# Reshaping a minibinder against Mom

The target is the protein Mom from Phaeobacter inhibens. Its binding site combines an exposed β-strand edge near the N-terminus with the largely hydrophobic face of a neighbouring helix.

Target sequence: MPTEKTVKIGVFEAGRFIGAVVFSRGATPRIGSPCGLEQVEVCELTRVALDNHKAPVTQIISEALAVLKALNPGLRLVISYAALEESHHGGIYQAGNWIYEGCVASHAFKDRDKLVHGRTMSLPIKRLGMTYAEYAKSLGFEQLPRVHLKRHKYLMPLDRKMRRQIEPLAKEYPDALPQDEKEVPA

Starting minibinder, 64 residues: MSEREELVRRAREEFRKEMGLSDEEKIFVFFFFPEKKNRKPLLLIAYNGKIFVFRDGKIRILRR

In silico complex, binder last:
């Protein structure tokens, strides 16, 4: 279920607003279960939106994580996925020494020339005053085309005990794209 | 300049003065937006592995 528990951290560099780092707890029950974590002990890093930053993005994320932890002392783990729309395949997480857990299966919808995750589609469609079915029909489809994708899963432990617990899950960082996407018949 | 950028400017000045920092020292300033809408955003400074709060014209260390 989408979360009401979204946390936004606005970032300033030399007094200028340069963007935000966003965390969500709404997907946490399934994310935390493999590690035996309660919902309040884990969150997902869902967005890093920085513009014209001078500092390395990894440093900005590290400081934002320190802020997050300081204000949420029960938090033990942050999860992030190298997203469908990113071409970097998790390079910022590798540079930040995140633990790579491997690929997970995902799917997206083809919205014109974009691949969009289903959870992020419902709100823009509602702003147009449409249902999903109406929107798909406006583009000439009964249902938007689906594409099966893989996402890279990265873990950031926020304490030493948590780090030791998840280190056995670590895999070698990927050097290139994981398995290519498979198209599912419409 | 936004009202929040002006507040950040004042926080940076006060922090640098209190800590004895030059203009060349890099500090990160954050606004943390709480989940509950009836709570005010926090202005935070990350420096040298510590987190500080700017409130009421003063800098205070935030302890874990």

All structures and effects described here are computed, and none has been confirmed by experiment.

In the starting model, the binder's first strand pairs with the target's edge: binder Val29, Phe31 and Phe33 form backbone hydrogen bonds with target Phe12, Gly10 and Lys8, respectively. The binder's sheet covers the target helix from Gln59 to Leu71, while its own helix rests against target Phe12 and Ala14. Each mutant is built on the running best and compared with it.

## 1. E5V and F31L

E5V with F31L is predicted to be very harmful. Binder Glu5 and Phe31 both lie against target Phe12 in the starting design, and Glu5 hydrogen-bonds to the backbone of target Phe17. The mutant cannot be placed reliably, so neither substitution can be singled out.

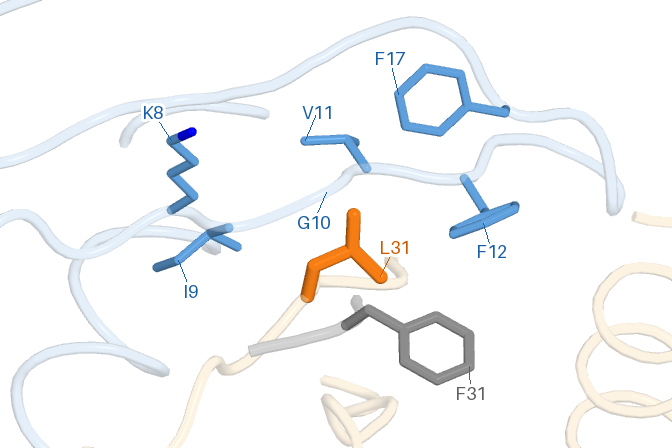
F31L overlaid on the earlier pose near target Gly10, Phe12 and Phe17, with the old side chain gray, the new one orange and target residues blue. Throughout, dashed lines are the polar contacts of just the one model drawn; a bond that most other predictions lack is treated as absent in the text.

## 2. E5R and F30L

With E5R and F30L, the modelled interface deteriorates sharply, leaving no dependable pose. Binder Phe30 normally bridges the target's strand (Ile9, Val11) and helix (Glu63, Ala64, Val67). Leucine may fill that groove less well than a flat ring, although the charge reversal at binder position 5 could also contribute.

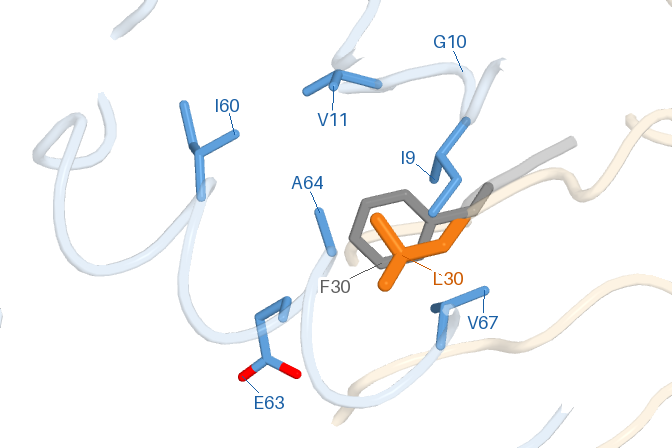
F30L among target Ile9, Val11, Glu63, Ala64 and Val67.

## 3. R12W and I51G

Combining R12W and I51G is expected to hurt badly. In the running best, binder Arg12 touches target Ala14, and binder Ile51 meets target Ala66, Val67 and Ala70. Tryptophan may be too bulky, or glycine may loosen the binder's third strand, but the complex is too uncertain to tell.

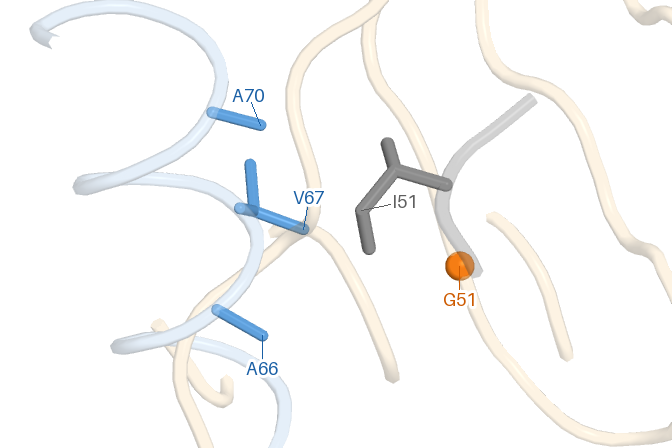
I51G overlaid on the earlier pose, beside target Ala66, Val67 and Ala70.

## 4. R12Y and F31L

The predicted effect of R12Y with F31L is positive, and both are carried forward. Binder Tyr12 still meets target Ala14, while binder Leu31 keeps the backbone bond to target Gly10 and fits against both Gly10 and Phe12. The strand pairing lengthens through a new bond from binder Ile27 to target Ala14, which plausibly explains the gain.

Leu31 is evidently acceptable here, so either E5V caused the trouble in mutant 1 or Tyr12 compensates. Binder Glu5 now loses its target contacts, suggesting that they are dispensable.

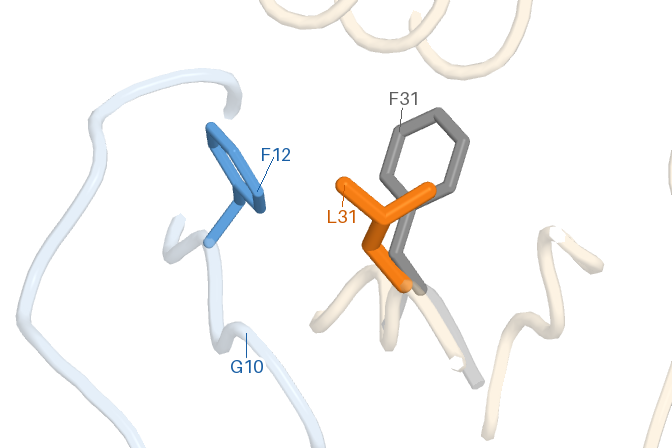
F31L next to target Gly10 and Phe12.

## 5. K26A and F32V

K26A plus F32V is predicted to be harmless, but brings no gain and is not kept. Binder Lys26 only grazes target Lys54, so alanine gives up little. Binder Phe32 spreads over target Val7, Ile9, Val67, Leu68 and Leu71, whereas valine retains just Ile9 and Leu71, perhaps the part of this patch that matters most.

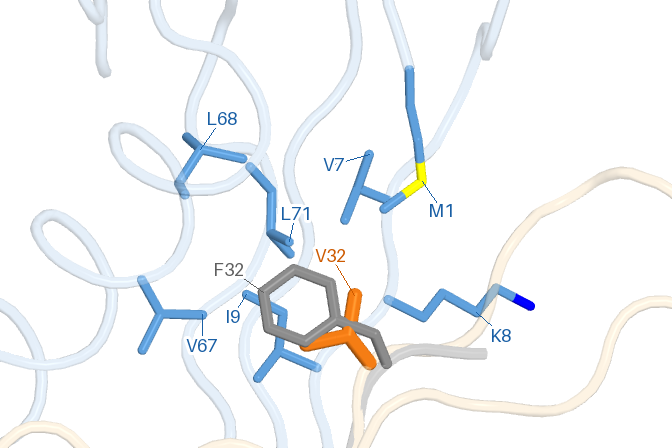
F32V facing target Val7, Ile9, Val67, Leu68 and Leu71.

## 6. F32V and A46G

Pairing F32V with A46G leaves the modelled interface about as good as before, and the running best stands. Binder Val32 again holds target Ile9 and Leu71. Glycine at binder position 46 nearly loses alanine's contact with target Glu63, so that methyl group seems to contribute little.

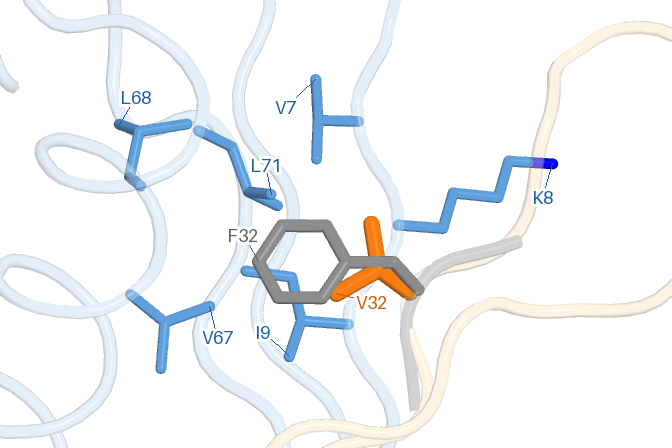
F32V with target Val7, Ile9, Val67 and Leu71.

## 7. V29L and F30I

The V29L, F30I mutant is expected to be a much weaker binder, and its placement is unresolved. Binder Val29 bonds to target Phe12 through its backbone, which leucine could in principle do too. Suspicion therefore falls more on binder position 30, where β-branched isoleucine is a poor copy of the ring lying between target Val11 and Ala64.

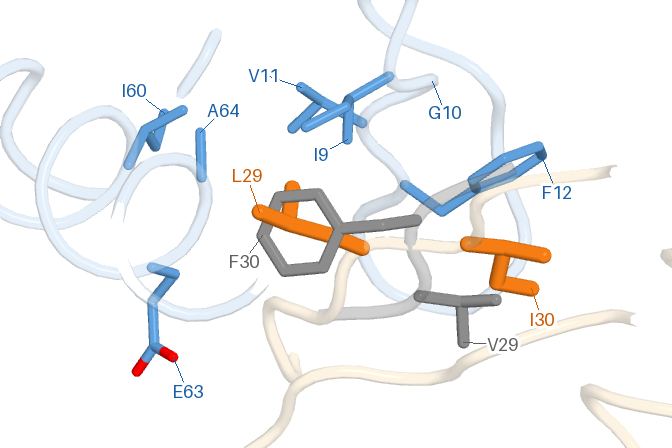
F30I and V29L near target Ile9, Val11, Phe12 and Ala64.

## 8. E5T and F30W

E5T together with F30W has a strongly negative predicted effect, and no credible complex emerges. Binder Glu5 has no lasting target contact in the running best, making F30W the likelier cause. The groove between target Ile9 and Val67 may be too tight for an indole.

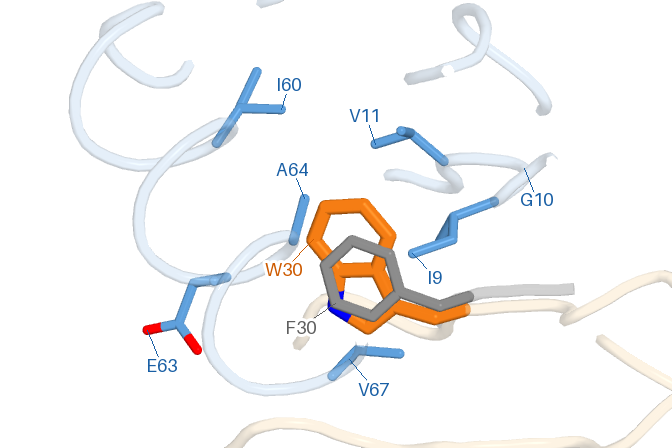
F30W among target Ile9, Val11, Ile60, Ala64 and Val67.

## 9. F32L and R63Q

For F32L with R63Q, the predicted effect is neutral, and neither is retained. Like valine, leucine at binder position 32 keeps target Ile9 and Leu71, again suggesting that an aliphatic side chain suffices. Binder Gln63 merely brushes target Ala70, where the arginine had no consistent contact.

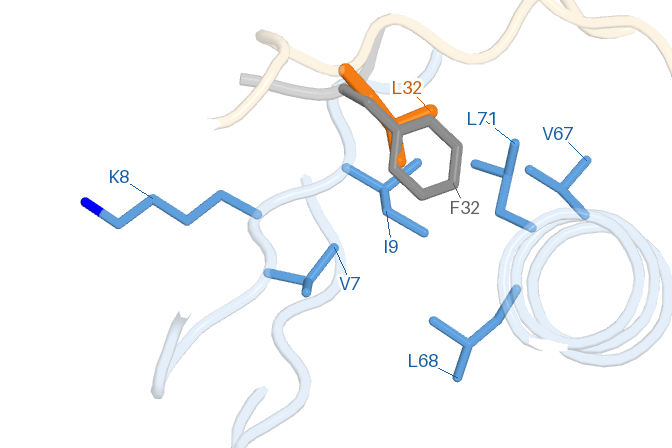
F32L beside target Val7, Ile9, Leu68 and Leu71.

## 10. V29E and A46E

Introducing V29E and A46E is predicted to be severely harmful, with no trustworthy pose. Binder Ala46 sits against target Glu63, so a glutamate there would probably be repelled. At binder position 29, glutamate favours a strand less than valine does and might unsettle the pairing with target Phe12.

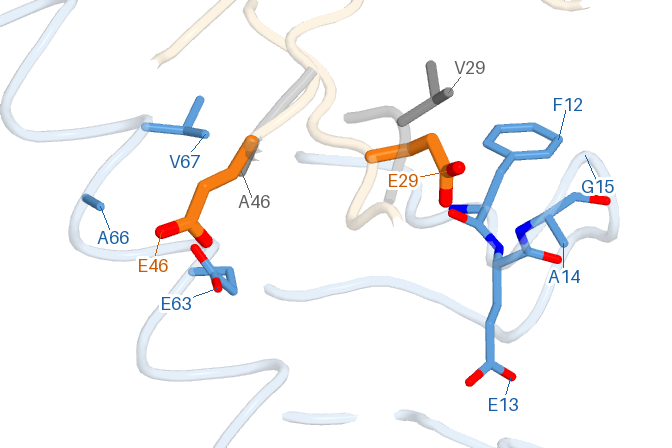
V29E and A46E overlaid on the earlier pose, near target Phe12, Glu13 and Glu63.

## 11. K26Y and E35A

K26Y and E35A together are expected to hurt greatly. Both lie in binder loops: Lys26 skims target Lys54, and Glu35 touches target Glu4 and makes a backbone hydrogen bond with it, despite their like charges. The mutant has no reliable placement, and these peripheral contacts do not readily explain so large a loss.

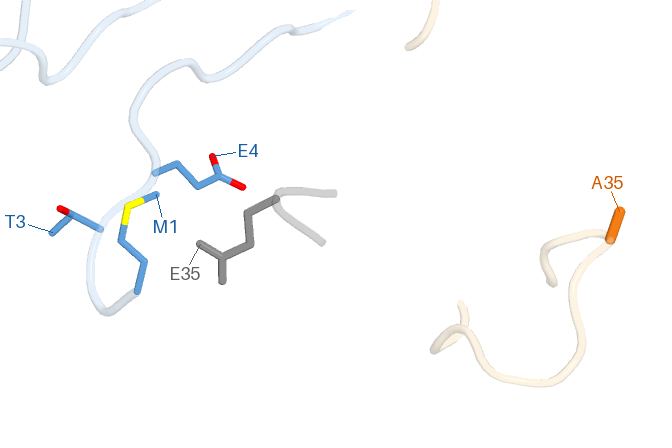
E35A overlaid on the earlier pose, by target Met1, Thr3 and Glu4.

## 12. A46Q and I51V

A46Q with I51V is expected neither to help nor to hurt, so the running best is unchanged. Binder Gln46 keeps target Glu63 and reaches Ala66, while binder Val51 lets go of Ala66 but holds target Val67 and Ala70. There is apparently room for a longer, uncharged side chain at position 46.

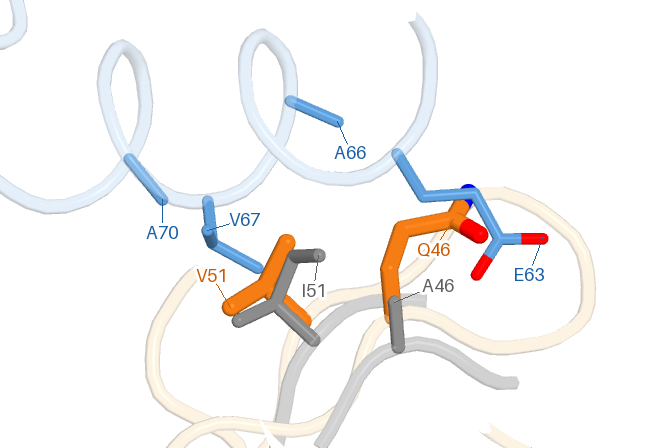
I51V and A46Q opposite target Glu63, Ala66, Val67 and Ala70.

## 13. Y12F and F32W

With Y12F and F32W, the modelled interface deteriorates. The binder's new Phe12 spreads from target Ala14 across residues 12 to 15, and binder Trp32 touches the same patch as its predecessor. However, the backbone bond between binder Ile27 and target Ala14 disappears. Broader side-chain contact may not make up for shorter strand pairing.

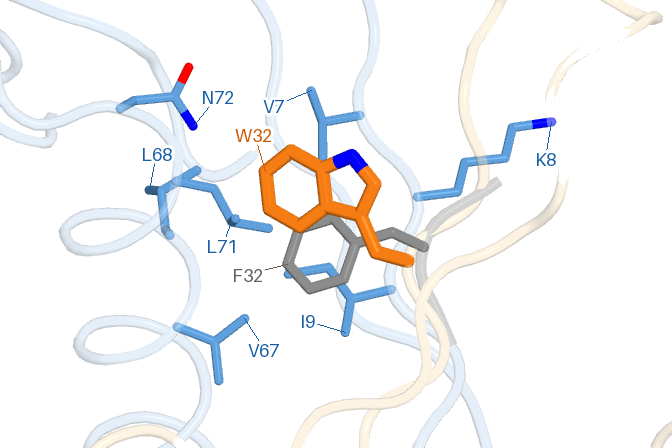
F32W against target Val7, Ile9, Val67, Leu68 and Leu71.

## 14. F30G and L31Y

The predicted effect of F30G plus L31Y is strongly negative. Binder Gly30 leaves the groove almost empty, and binder Tyr31 lies along target Lys8 to Gly10 without the backbone bond to Gly10. The binder shifts, also losing its bond to target Ala14. New interactions, including a salt bridge from binder Arg39 to target Glu4, apparently cannot replace the central ones.

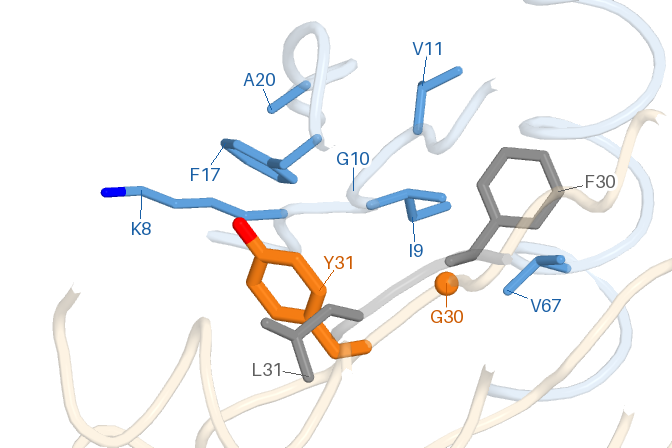
F30G and L31Y near target Lys8, Ile9, Gly10 and Val67.

## 15. F33E and K58V

F33E with K58V is predicted to be helpful, and this mutant becomes the running best. The contacts do not explain why. Binder Phe33 was bonded to and resting on target Lys8, whereas Glu33 only skims Lys8 and Glu4, and binder position 58 makes no lasting contact either way. Glutamate may suit the nearby positive charge, or valine may steady the binder's fourth strand.

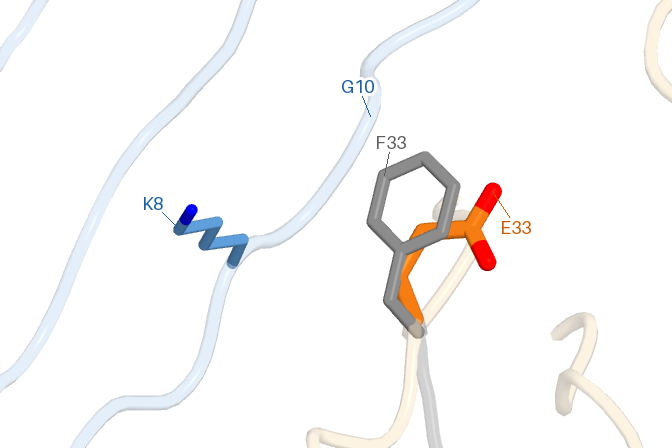
F33E alongside target Lys8 and Gly10.

## 16. E35D and I51M

The E35D, I51M mutant is expected to be a far weaker binder. Binder Glu35 now lies along target Glu4 to Thr6 and hydrogen-bonds to the Thr6 backbone, but the shorter aspartate reaches only Glu4. Binder Met51 loses target Ala70, and binder Phe32 slips off target Ile9. Reduced reach in the loop or a poorer fit against the helix could be responsible.

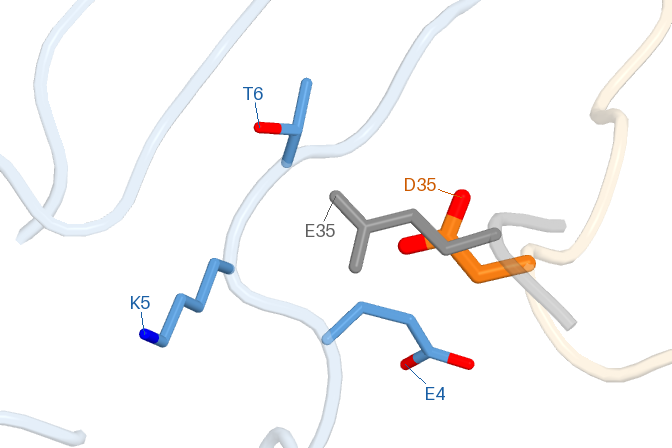
E35D beside target Glu4, Lys5 and Thr6.

## 17. L44V and I51S

With L44V and I51S, the modelled interface improves, and both join the running best. Each gives up contact: binder Val44 keeps target Val67 but loses Leu71, and binder Ser51 scarcely reaches Val67. Meanwhile binder Leu62 settles onto target Ala70 and Leu71, and binder Phe28 gains target Gln59. Smaller side chains may let the sheet sit differently against the helix, though their separate effects are unknown.

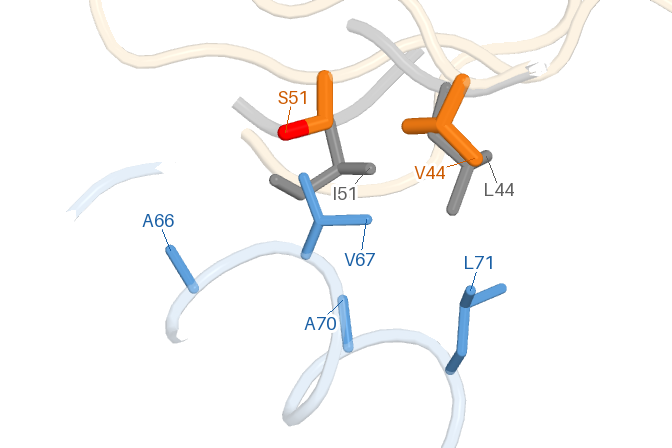
L44V and I51S facing target Ala66, Val67, Ala70 and Leu71.

## 18. F32P and E35K

F32P combined with E35K is predicted to be highly harmful. Binder Phe32 covers target Met1, Val7, Ile9, Val67 and Leu71, while proline makes only glancing contacts and, lacking an amide hydrogen, probably distorts the strand. Binder Lys35 trades a faint contact with target Lys5 for one with Glu4, but that charge match does not rescue the pair.

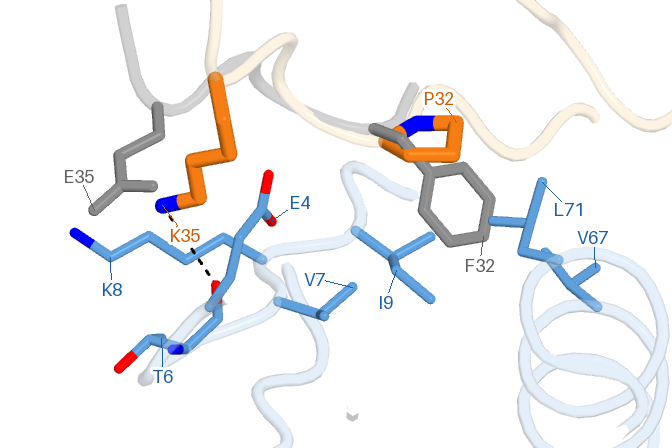
F32P and E35K near target Glu4, Val7, Ile9 and Leu71.

## The final design and what Mom wants

The overall best is mutant 17, carrying R12Y, F31L, F33E, L44V, I51S and K58V. It is expected to be a much stronger binder than the starting design.

Final sequence: MSEREELVRRAYEEFRKEMGLSDEEKIFVFLFEPEKKNRKPLLVIAYNGKSFVFRDGVIRILRR

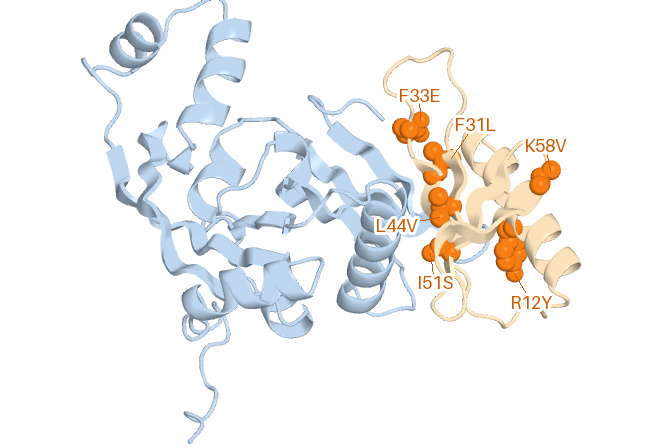
The final complex, with the target pale blue, the binder pale orange and side chains that differ from the start as orange spheres.

The predictions favour a binder that extends the target's sheet. In the final model, binder Ile27, Val29, Leu31 and Glu33 form backbone bonds with target Ala14, Phe12, Gly10 and Lys8. The intervening binder residues Phe28, Phe30 and Phe32 bridge the target's strand and helix. Phe30 looks the most demanding, since every replacement fares badly, though always alongside a second substitution. Position 32 accepts phenylalanine, leucine or valine, each covering target Ile9 and Leu71.

Around this core, the models favour binder Tyr12 together with Leu31, and the small Val44 and Ser51 together opposite target Val67, with binder Leu42 and Leu62 covering target Leu71. They argue, less certainly because the substitutions come in pairs, against proline, glycine or tryptophan in the pairing strand, against acidic residues at binder positions 29 and 46, and against replacing binder Glu35.